A leucine near the end of the target's last strand lies at the middle of this site, where both helices of the starting binder reach it. The target is small nuclear ribonucleoprotein Sm D2 from the fungal family Didymellaceae, and the binder is a 64-residue minibinder. All structures and binding effects here are computed estimates that only experiments could confirm.

Target sequence: MVDAKIQELLSKPRSELTEYEVSQVEEHELTTGPLSILQTAVRSRTQVLISCRNNRKILARVKAFDRHCNMVLENAKEMWTETPRLANGAQGRKVNKDRFISKLFLRGDSVILVLLS

Starting binder: MSRAEVRALIEHLDQMADWTQSLLEKMGPKAGSPEGQVIARPKEKAQRLARILRRRLRAMEANS

Co-folded model of the target and the binder:
């Protein structure tokens, strides 16, 4: 289906859209999948924020990608959450951990969401 | 999308917003800089998307 209404909304500045129209555009972006976002990120050399199936989050620049969303990422910051166990066996407070990875290959089948920075 | 899928997406978006917020807090006053904007924009987008999906989830639950 060619969605002429969504294309019309995408051509307008965000400030000209009603809250309902913004919600339509953003919901459409969720259902379109990540490939158009990755293409934009490579062309514009901007970072993306990626959420993965293993609850990892990655902020990185996309060097390259393929049609299966396999990616070569550069200057990646990877974040995850740990819930430590206390000496008494109870759950401690969640802690965000992160690490830097200068170059990272990411399998496309692990990708849940991609947001353009 | 099913209700389970919507809930999973909301969890992912909430986690993305929480992480990016913690990065901004670590930047302190520099959060307003161009470097901070790189983090703030996806945070705000994740928050908006989560609100949209929460409204959708409530509508789906009201119809069941």
């Amino acid at each position: 289906m060619v969605d002429a209404k969504i294309q019309e909304l995408l051509s307008k500045p965000r400030s000209e859209l009603t809250e309902y129209e913004v919600s339509q555009v953003e919901e459409h972006e969720l259902t379109t999948g990540p490939l158009s976002i990755l293409q934009t990120a490579v062309r514009s050399r901007t970072q993306v924020l990626i959420s993965c199936r293993n609850n990892r989050k990655i902020l990185a620049r996309v060097k390259a990608f393929d049609r299966h969303c396999n990616m070569v990422l550069e200057n990646a910051k990877e974040m995850w959450t740990e819930t430590p166990r206390l000496a008494n066996g109870a759950q401690g407070r969640k802690v965000n951990k992160d690490r830097f990875i200068s170059k990272l290959f990411l399998r496309g089948d692990s990708v849940i969401l991609v947001l353009l920075s | 999308m099913s209700r389970a899928e919507v809930r999973a997406l909301i969890e992912h978006l909430d986690q993305m917003a929480d992480w990016t917020q913690s990065l901004l807090e670590k930047m302190g006053p520099k959060a307003g800089s161009p470097e901070g904007q790189v983090i703030a924009r996806p945070k705000e987008k994740a928050q908006r998307l989560a609100r949209i999906l929460r409204r959708r989830l409530r509508a789906m639950e009201a119809n069941s």

That leucine is the target's Leu115. Binder helix 1 lies across the strands around it, covering target Leu49, Ser51, Lys57 and Leu113. Binder helix 2 runs along a target helix bearing Glu26, Glu27, Glu29 and Leu30. Every edit is made in the binder, on the parent sequence, meaning the best design so far.

The first design makes P42Y in helix 2, where the proline rests against target Leu49 and Ser117. Computed scoring places it below the parent sequence. The model cannot position this binder reliably, so any explanation is tentative, but tyrosine's hydroxyl may be awkward to accommodate beside a greasy patch.

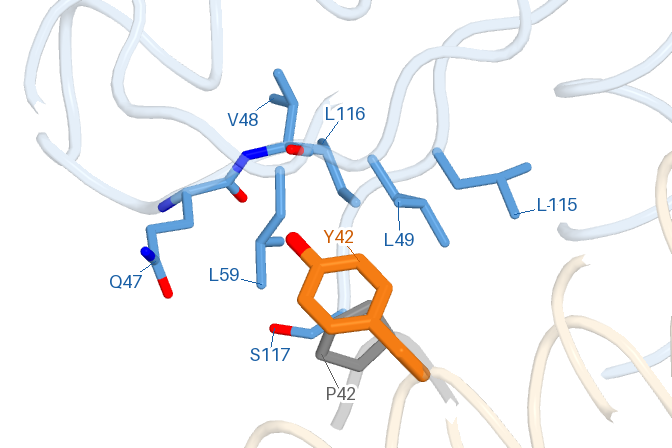
P42Y near target Leu49, Leu59, Leu115 and Ser117, with the old side chain gray, the new one orange and target residues blue. Only one of the repeated predictions is pictured each time, with dashes for its possible hydrogen bonds; the text goes by what most predictions agree on, which may be fewer bonds.

R41S/R56A removes two arginines from helix 2. Arg41 only grazes target Ser117, while Arg56 forms a salt bridge with target Glu27. Predicted engagement drops sharply, and the binding mode becomes uncertain. Losing the bridge is a plausible cost, though the two edits cannot be separated.

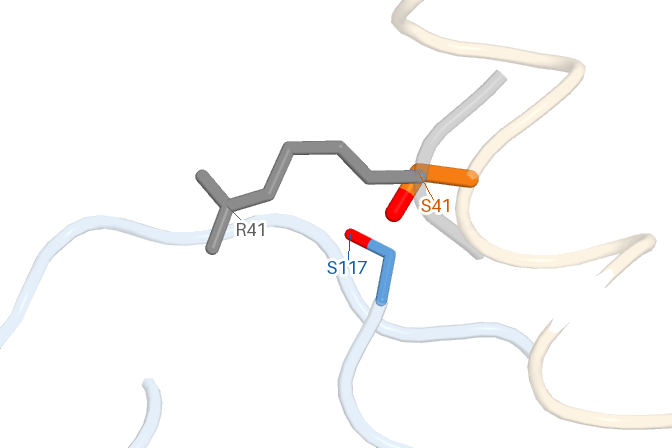
R41S beside target Ser117.

R41L/R48K pairs a leucine at that marginal position with a change to Arg48, which bridges to target Glu26 and sits near the like charge of target Arg14. With both made, the binder is expected to grip far more loosely. No dependable contacts emerge. Lysine keeps the charge at 48, so suspicion falls on its different reach or on the loss of Arg41.

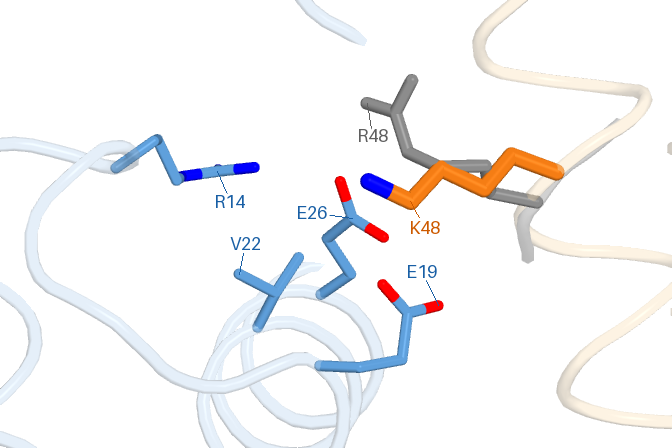
R48K with target Arg14, Glu19, Val22 and Glu26.

R41F alone replaces the arginine that brushes target Ser117. Applied to the parent sequence, it strongly disfavors predicted binding and leaves the placement unresolved. Changing Arg41 is therefore enough to hurt, which its faint contact does not explain.

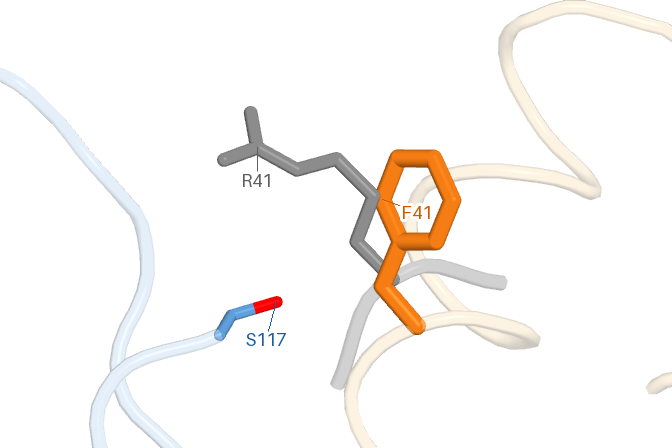
R41F next to target Ser117.

L23E puts an acid in helix 1 where leucine leans on target Lys77. The calculation ranks it far below the parent sequence, without a trustworthy arrangement. Pairing with the lysine might seem attractive, but target Asp98 is also near and could repel a glutamate.

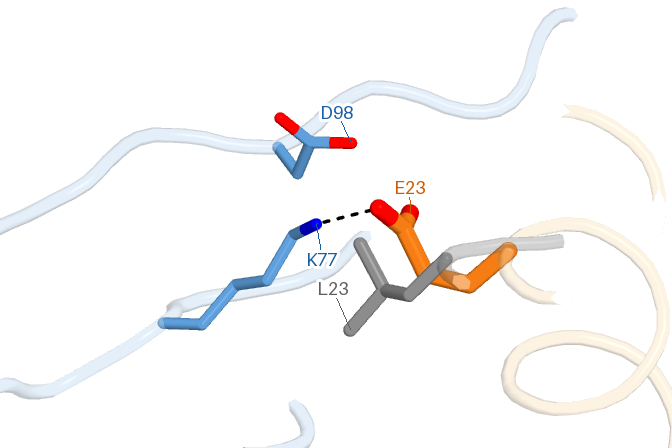
L23E with target Lys77 and Asp98.

L23V keeps the side chain facing target Lys77 nonpolar but shortens it. Modelled engagement is reduced, and the contacts cannot be read with confidence. Valine may fall short of the lysine's hydrocarbon stem, and it is also a poorer helix former than leucine.

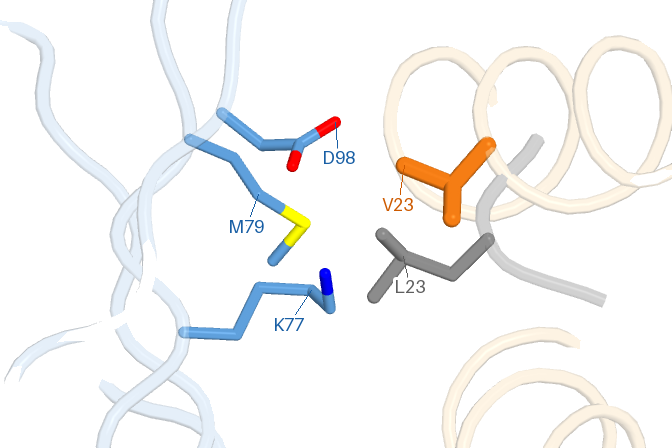
L23V among target Lys77, Met79 and Asp98.

L13N/P42I changes both helices. Leu13 covers target Leu113 and Leu115, and Pro42 meets target Leu49 and Ser117. This binder is predicted to hold more loosely, in no well-defined orientation. A polar amide against two leucines is a likely liability, but isoleucine's share is unknown.

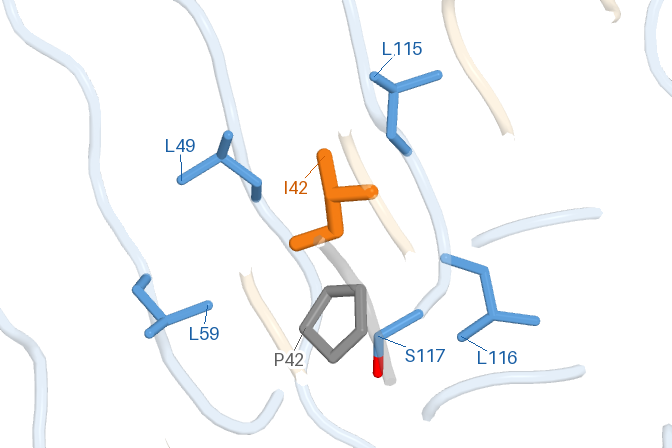
P42I near target Leu49, Leu59, Leu115 and Ser117.

M16I/R41L alters the peripheral Arg41 and the central Met16, which spans target Leu49, Ile50, Ser51, Lys57, Leu113 and Leu115. The pair disfavors binding in the model, and the complex is poorly determined. Branched isoleucine may not follow the surface as methionine does, although losing Arg41 could account for the decline.

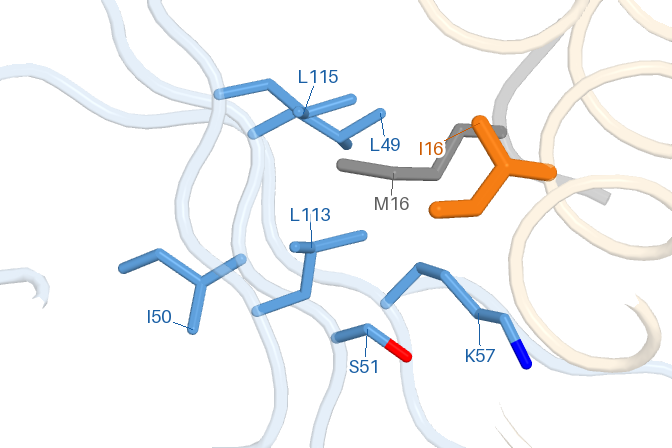
M16I over target Leu49, Ser51, Lys57, Leu113 and Leu115.

L23M/R41Y replaces the leucine on target Lys77 and the arginine by target Ser117. Its computed standing is far below the parent sequence, with no reliable placement. The result resembles R41F alone, so it says little about methionine at 23.

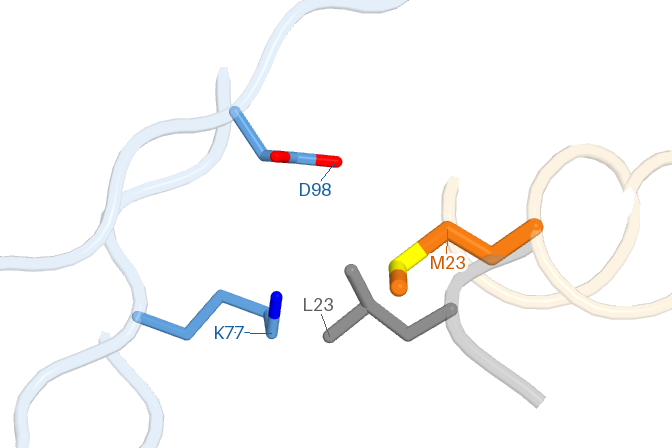
L23M with target Lys77 and Asp98.

L23K brings a positive charge to the spot where leucine touches target Lys77. Predicted engagement falls, and the geometry is again doubtful. Since either charge and a smaller hydrocarbon all fare worse, this position probably values leucine's size and nonpolar shape.

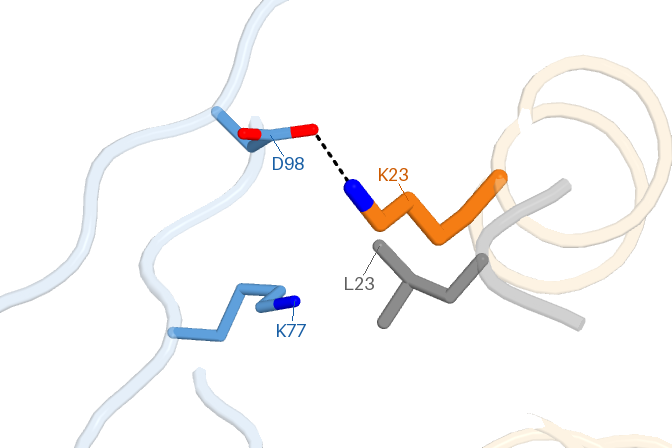
L23K facing target Lys77 and Asp98.

R48F exchanges the arginine between target Glu26 and Arg14 for an aromatic ring. The expected grip is looser, and no firm contacts can be assigned. The edit removes a possible repulsion along with the salt bridge, and the rigid ring may simply fit badly here.

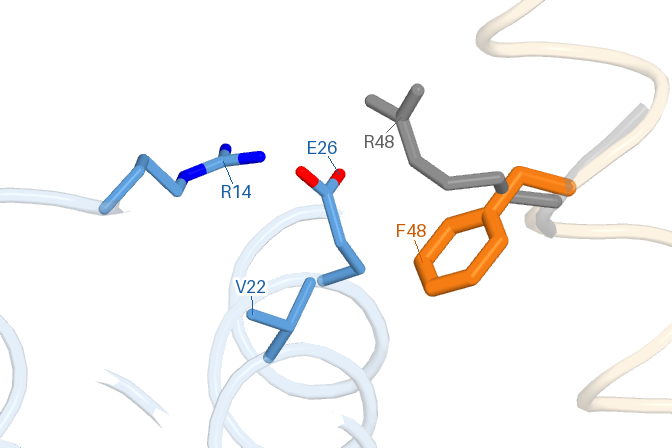
R48F with target Arg14, Val22 and Glu26.

M16L/I39S changes the methionine lying across the target's strands and an isoleucine that just reaches target Leu59. Together the edits disfavor modelled binding and leave the docking ambiguous. Either leucine's shorter reach or serine's smaller, polar surface could be responsible.

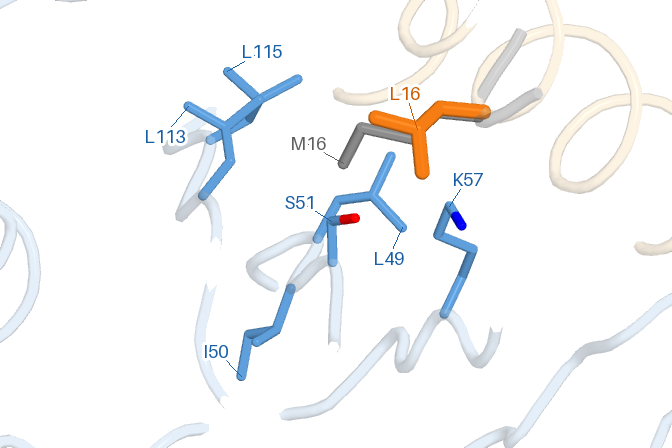
M16L over target Leu49, Ser51, Lys57, Leu113 and Leu115.

K26V/L53Y replaces Lys26, which forms a salt bridge with target Asp98, and Leu53, which lies against target Leu30. The prediction is level with the parent sequence. Val26 finds no lasting partner, while Tyr53 contacts and hydrogen bonds to target Glu27. Binder Lys45, Arg48 and Leu49 also gain contacts along that target helix. Gains may offset losses, and the starting design remains the parent sequence.

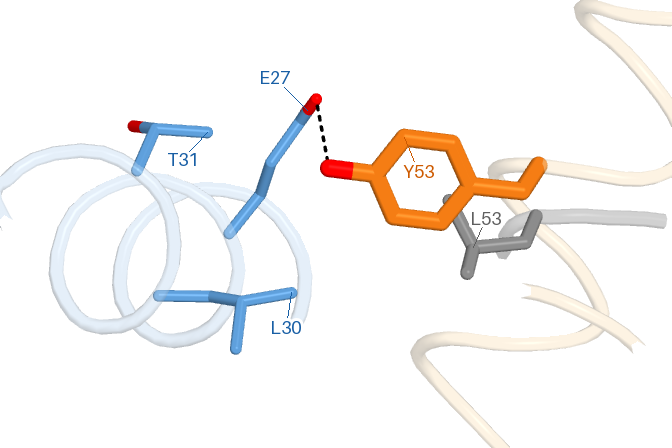
L53Y with target Glu27, Leu30 and Thr31.

H12Q/P42F edits both helices. His12 hydrogen bonds to target Ser51 and touches target Ile112, while Pro42 sits on target Leu49 and Ser117. Predicted engagement improves greatly, and this becomes the parent sequence. Gln12 keeps the histidine's partners and adds a hydrogen bond to target Lys57. Phe42 spreads over target Gln47, Val48, Leu49, Leu59, Leu115, Leu116 and Ser117.

The ring appears to fill a largely nonpolar patch that proline only partly covers. Tyrosine's earlier result could reflect its hydroxyl, but it could also reflect the absence of Gln12, so neither edit can take the credit alone.

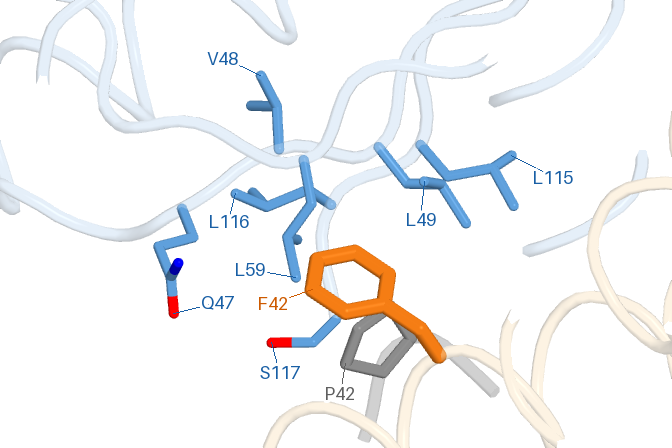
P42F among target Gln47, Val48, Leu49, Leu59, Leu115, Leu116 and Ser117.

W19M changes a helix 1 tryptophan that, in the new parent sequence, contacts target Lys57, Met79, Trp80, Thr81 and Lys97. Once it is made, the binder is predicted to grip more tightly, and the edit is carried forward. Met19 retains target Lys57, Met79 and Trp80 and gives up the rest. A flexible side chain may settle against these strands more easily than a broad indole, even while touching less.

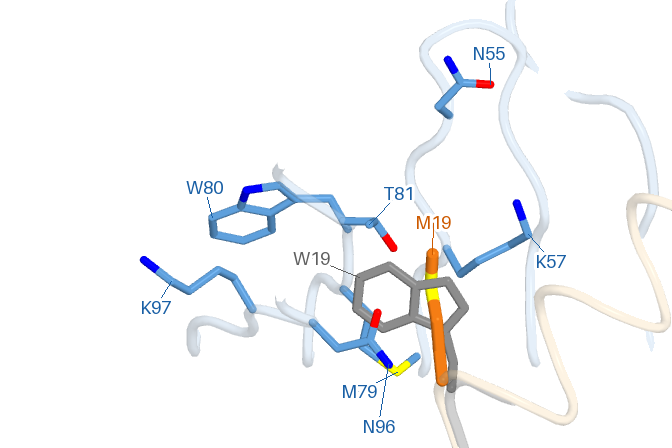
W19M near target Lys57, Met79, Trp80, Thr81 and Lys97.

V38N/I39M alters neighbors in helix 2, where Val38 skims target Gln47 and Ile39 now rests on target Leu59. The pair is binding-neutral in the calculation and is not kept. Asn38 hydrogen bonds to target Gln47, and Met39 preserves the Leu59 contact. However, binder Phe42 loses target Leu115, and binder Lys45 loses packing against target Leu116 and Ser117, which may cancel the gain.

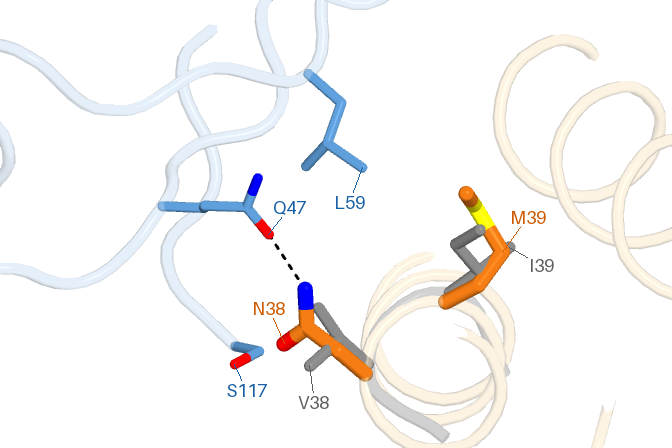
V38N/I39M with target Gln47, Leu59 and Ser117.

R48I removes the arginine's salt bridge to target Glu26. Computed scoring puts it level with the parent sequence, which stays unchanged. Ile48 hardly reaches the glutamate, so the bridge seems dispensable in this background. The earlier decline with phenylalanine may reflect ring shape or a starting interface less able to absorb a loss.

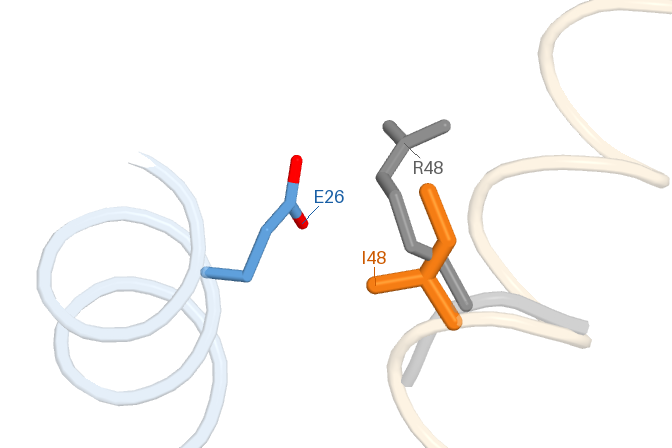
R48I beside target Glu26.

R48L replaces the same partner of target Glu26 with leucine. Modelled engagement is comparable, and the edit is not adopted. Leu48 lies against the glutamate while binder Lys45 forms a salt bridge to it, suggesting that a neighboring charge can take over.

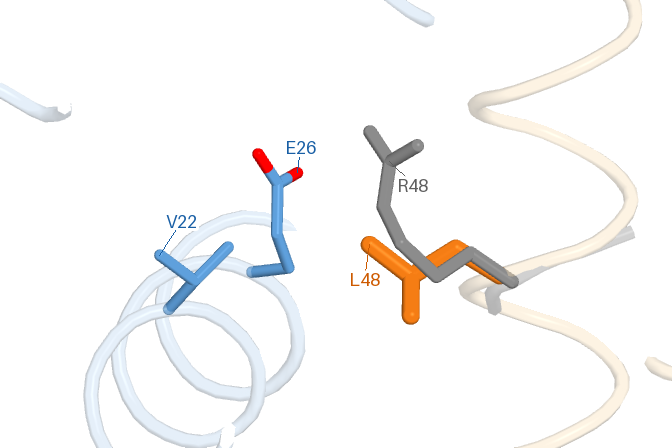
R48L with target Val22 and Glu26.

T20S trims a methyl group from a helix 1 threonine that lightly touches target Leu49. The binder is expected to hold about as tightly as the parent sequence, which is retained. Ser20 keeps the same faint contact, and binder Lys45 loses its packing with target Ser117. The methyl probably contributes little.

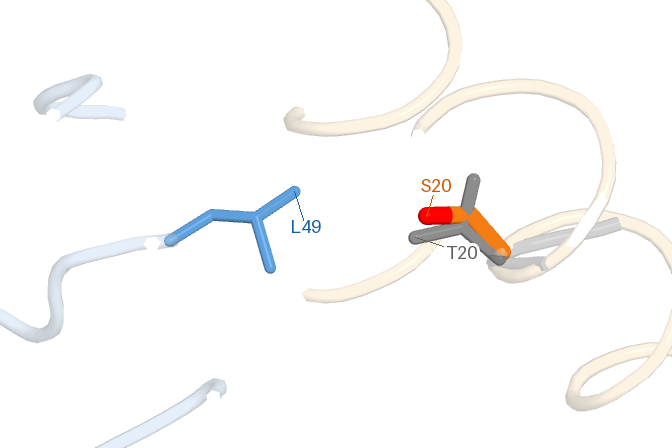
T20S beside target Leu49.

The best design overall carries H12Q/W19M/P42F. It is predicted to bind far better than the start, with a confidently modelled interface.

Final binder: MSRAEVRALIEQLDQMADMTQSLLEKMGPKAGSPEGQVIARFKEKAQRLARILRRRLRAMEANS

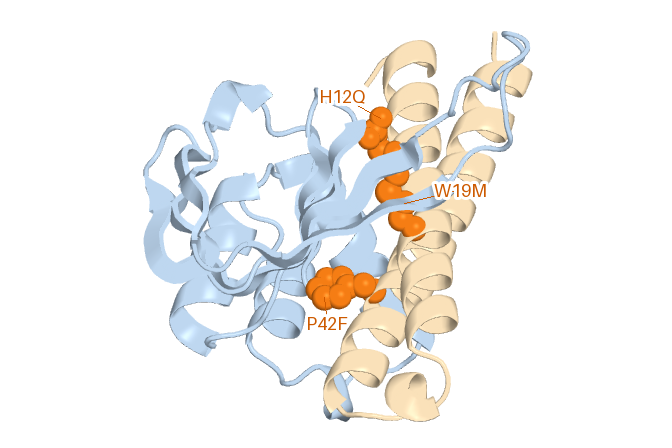
The final complex, with the target pale blue, the binder pale orange and the side chains changed by H12Q/W19M/P42F as orange spheres.

For this target, the predictions favor nonpolar cover over the strands, bordered by polar contacts. Binder Leu13, Met16 and Leu49 converge on target Leu115, and Phe42 extends that cover toward target Leu59 and the chain's end. Phe42 is best kept together with Gln12, whose amide reaches target Ser51 and Lys57. Position 19 prefers flexible methionine to tryptophan against target Met79 and Trp80, and position 23 prefers leucine beside target Lys77.

Along the acidic target helix, the best model pairs binder Lys45 with target Glu29 and binder Arg56 with target Glu27, while binder Leu49 and Leu53 cover target Leu30. Position 48 bridges to target Glu26 but accepts leucine or isoleucine in the improved design. Extra hydrogen bonds from positions 38 and 53, each tried with another edit, bring no net predicted gain.

The predictions argue against a charge or valine at 23, and against tyrosine at 42 or phenylalanine at 48 in the starting background. Designs replacing Leu13 or Met16 also fare worse, though always alongside another edit. Arg41 is best left in place, because every design lacking it is predicted to bind less well, however little of the target it touches.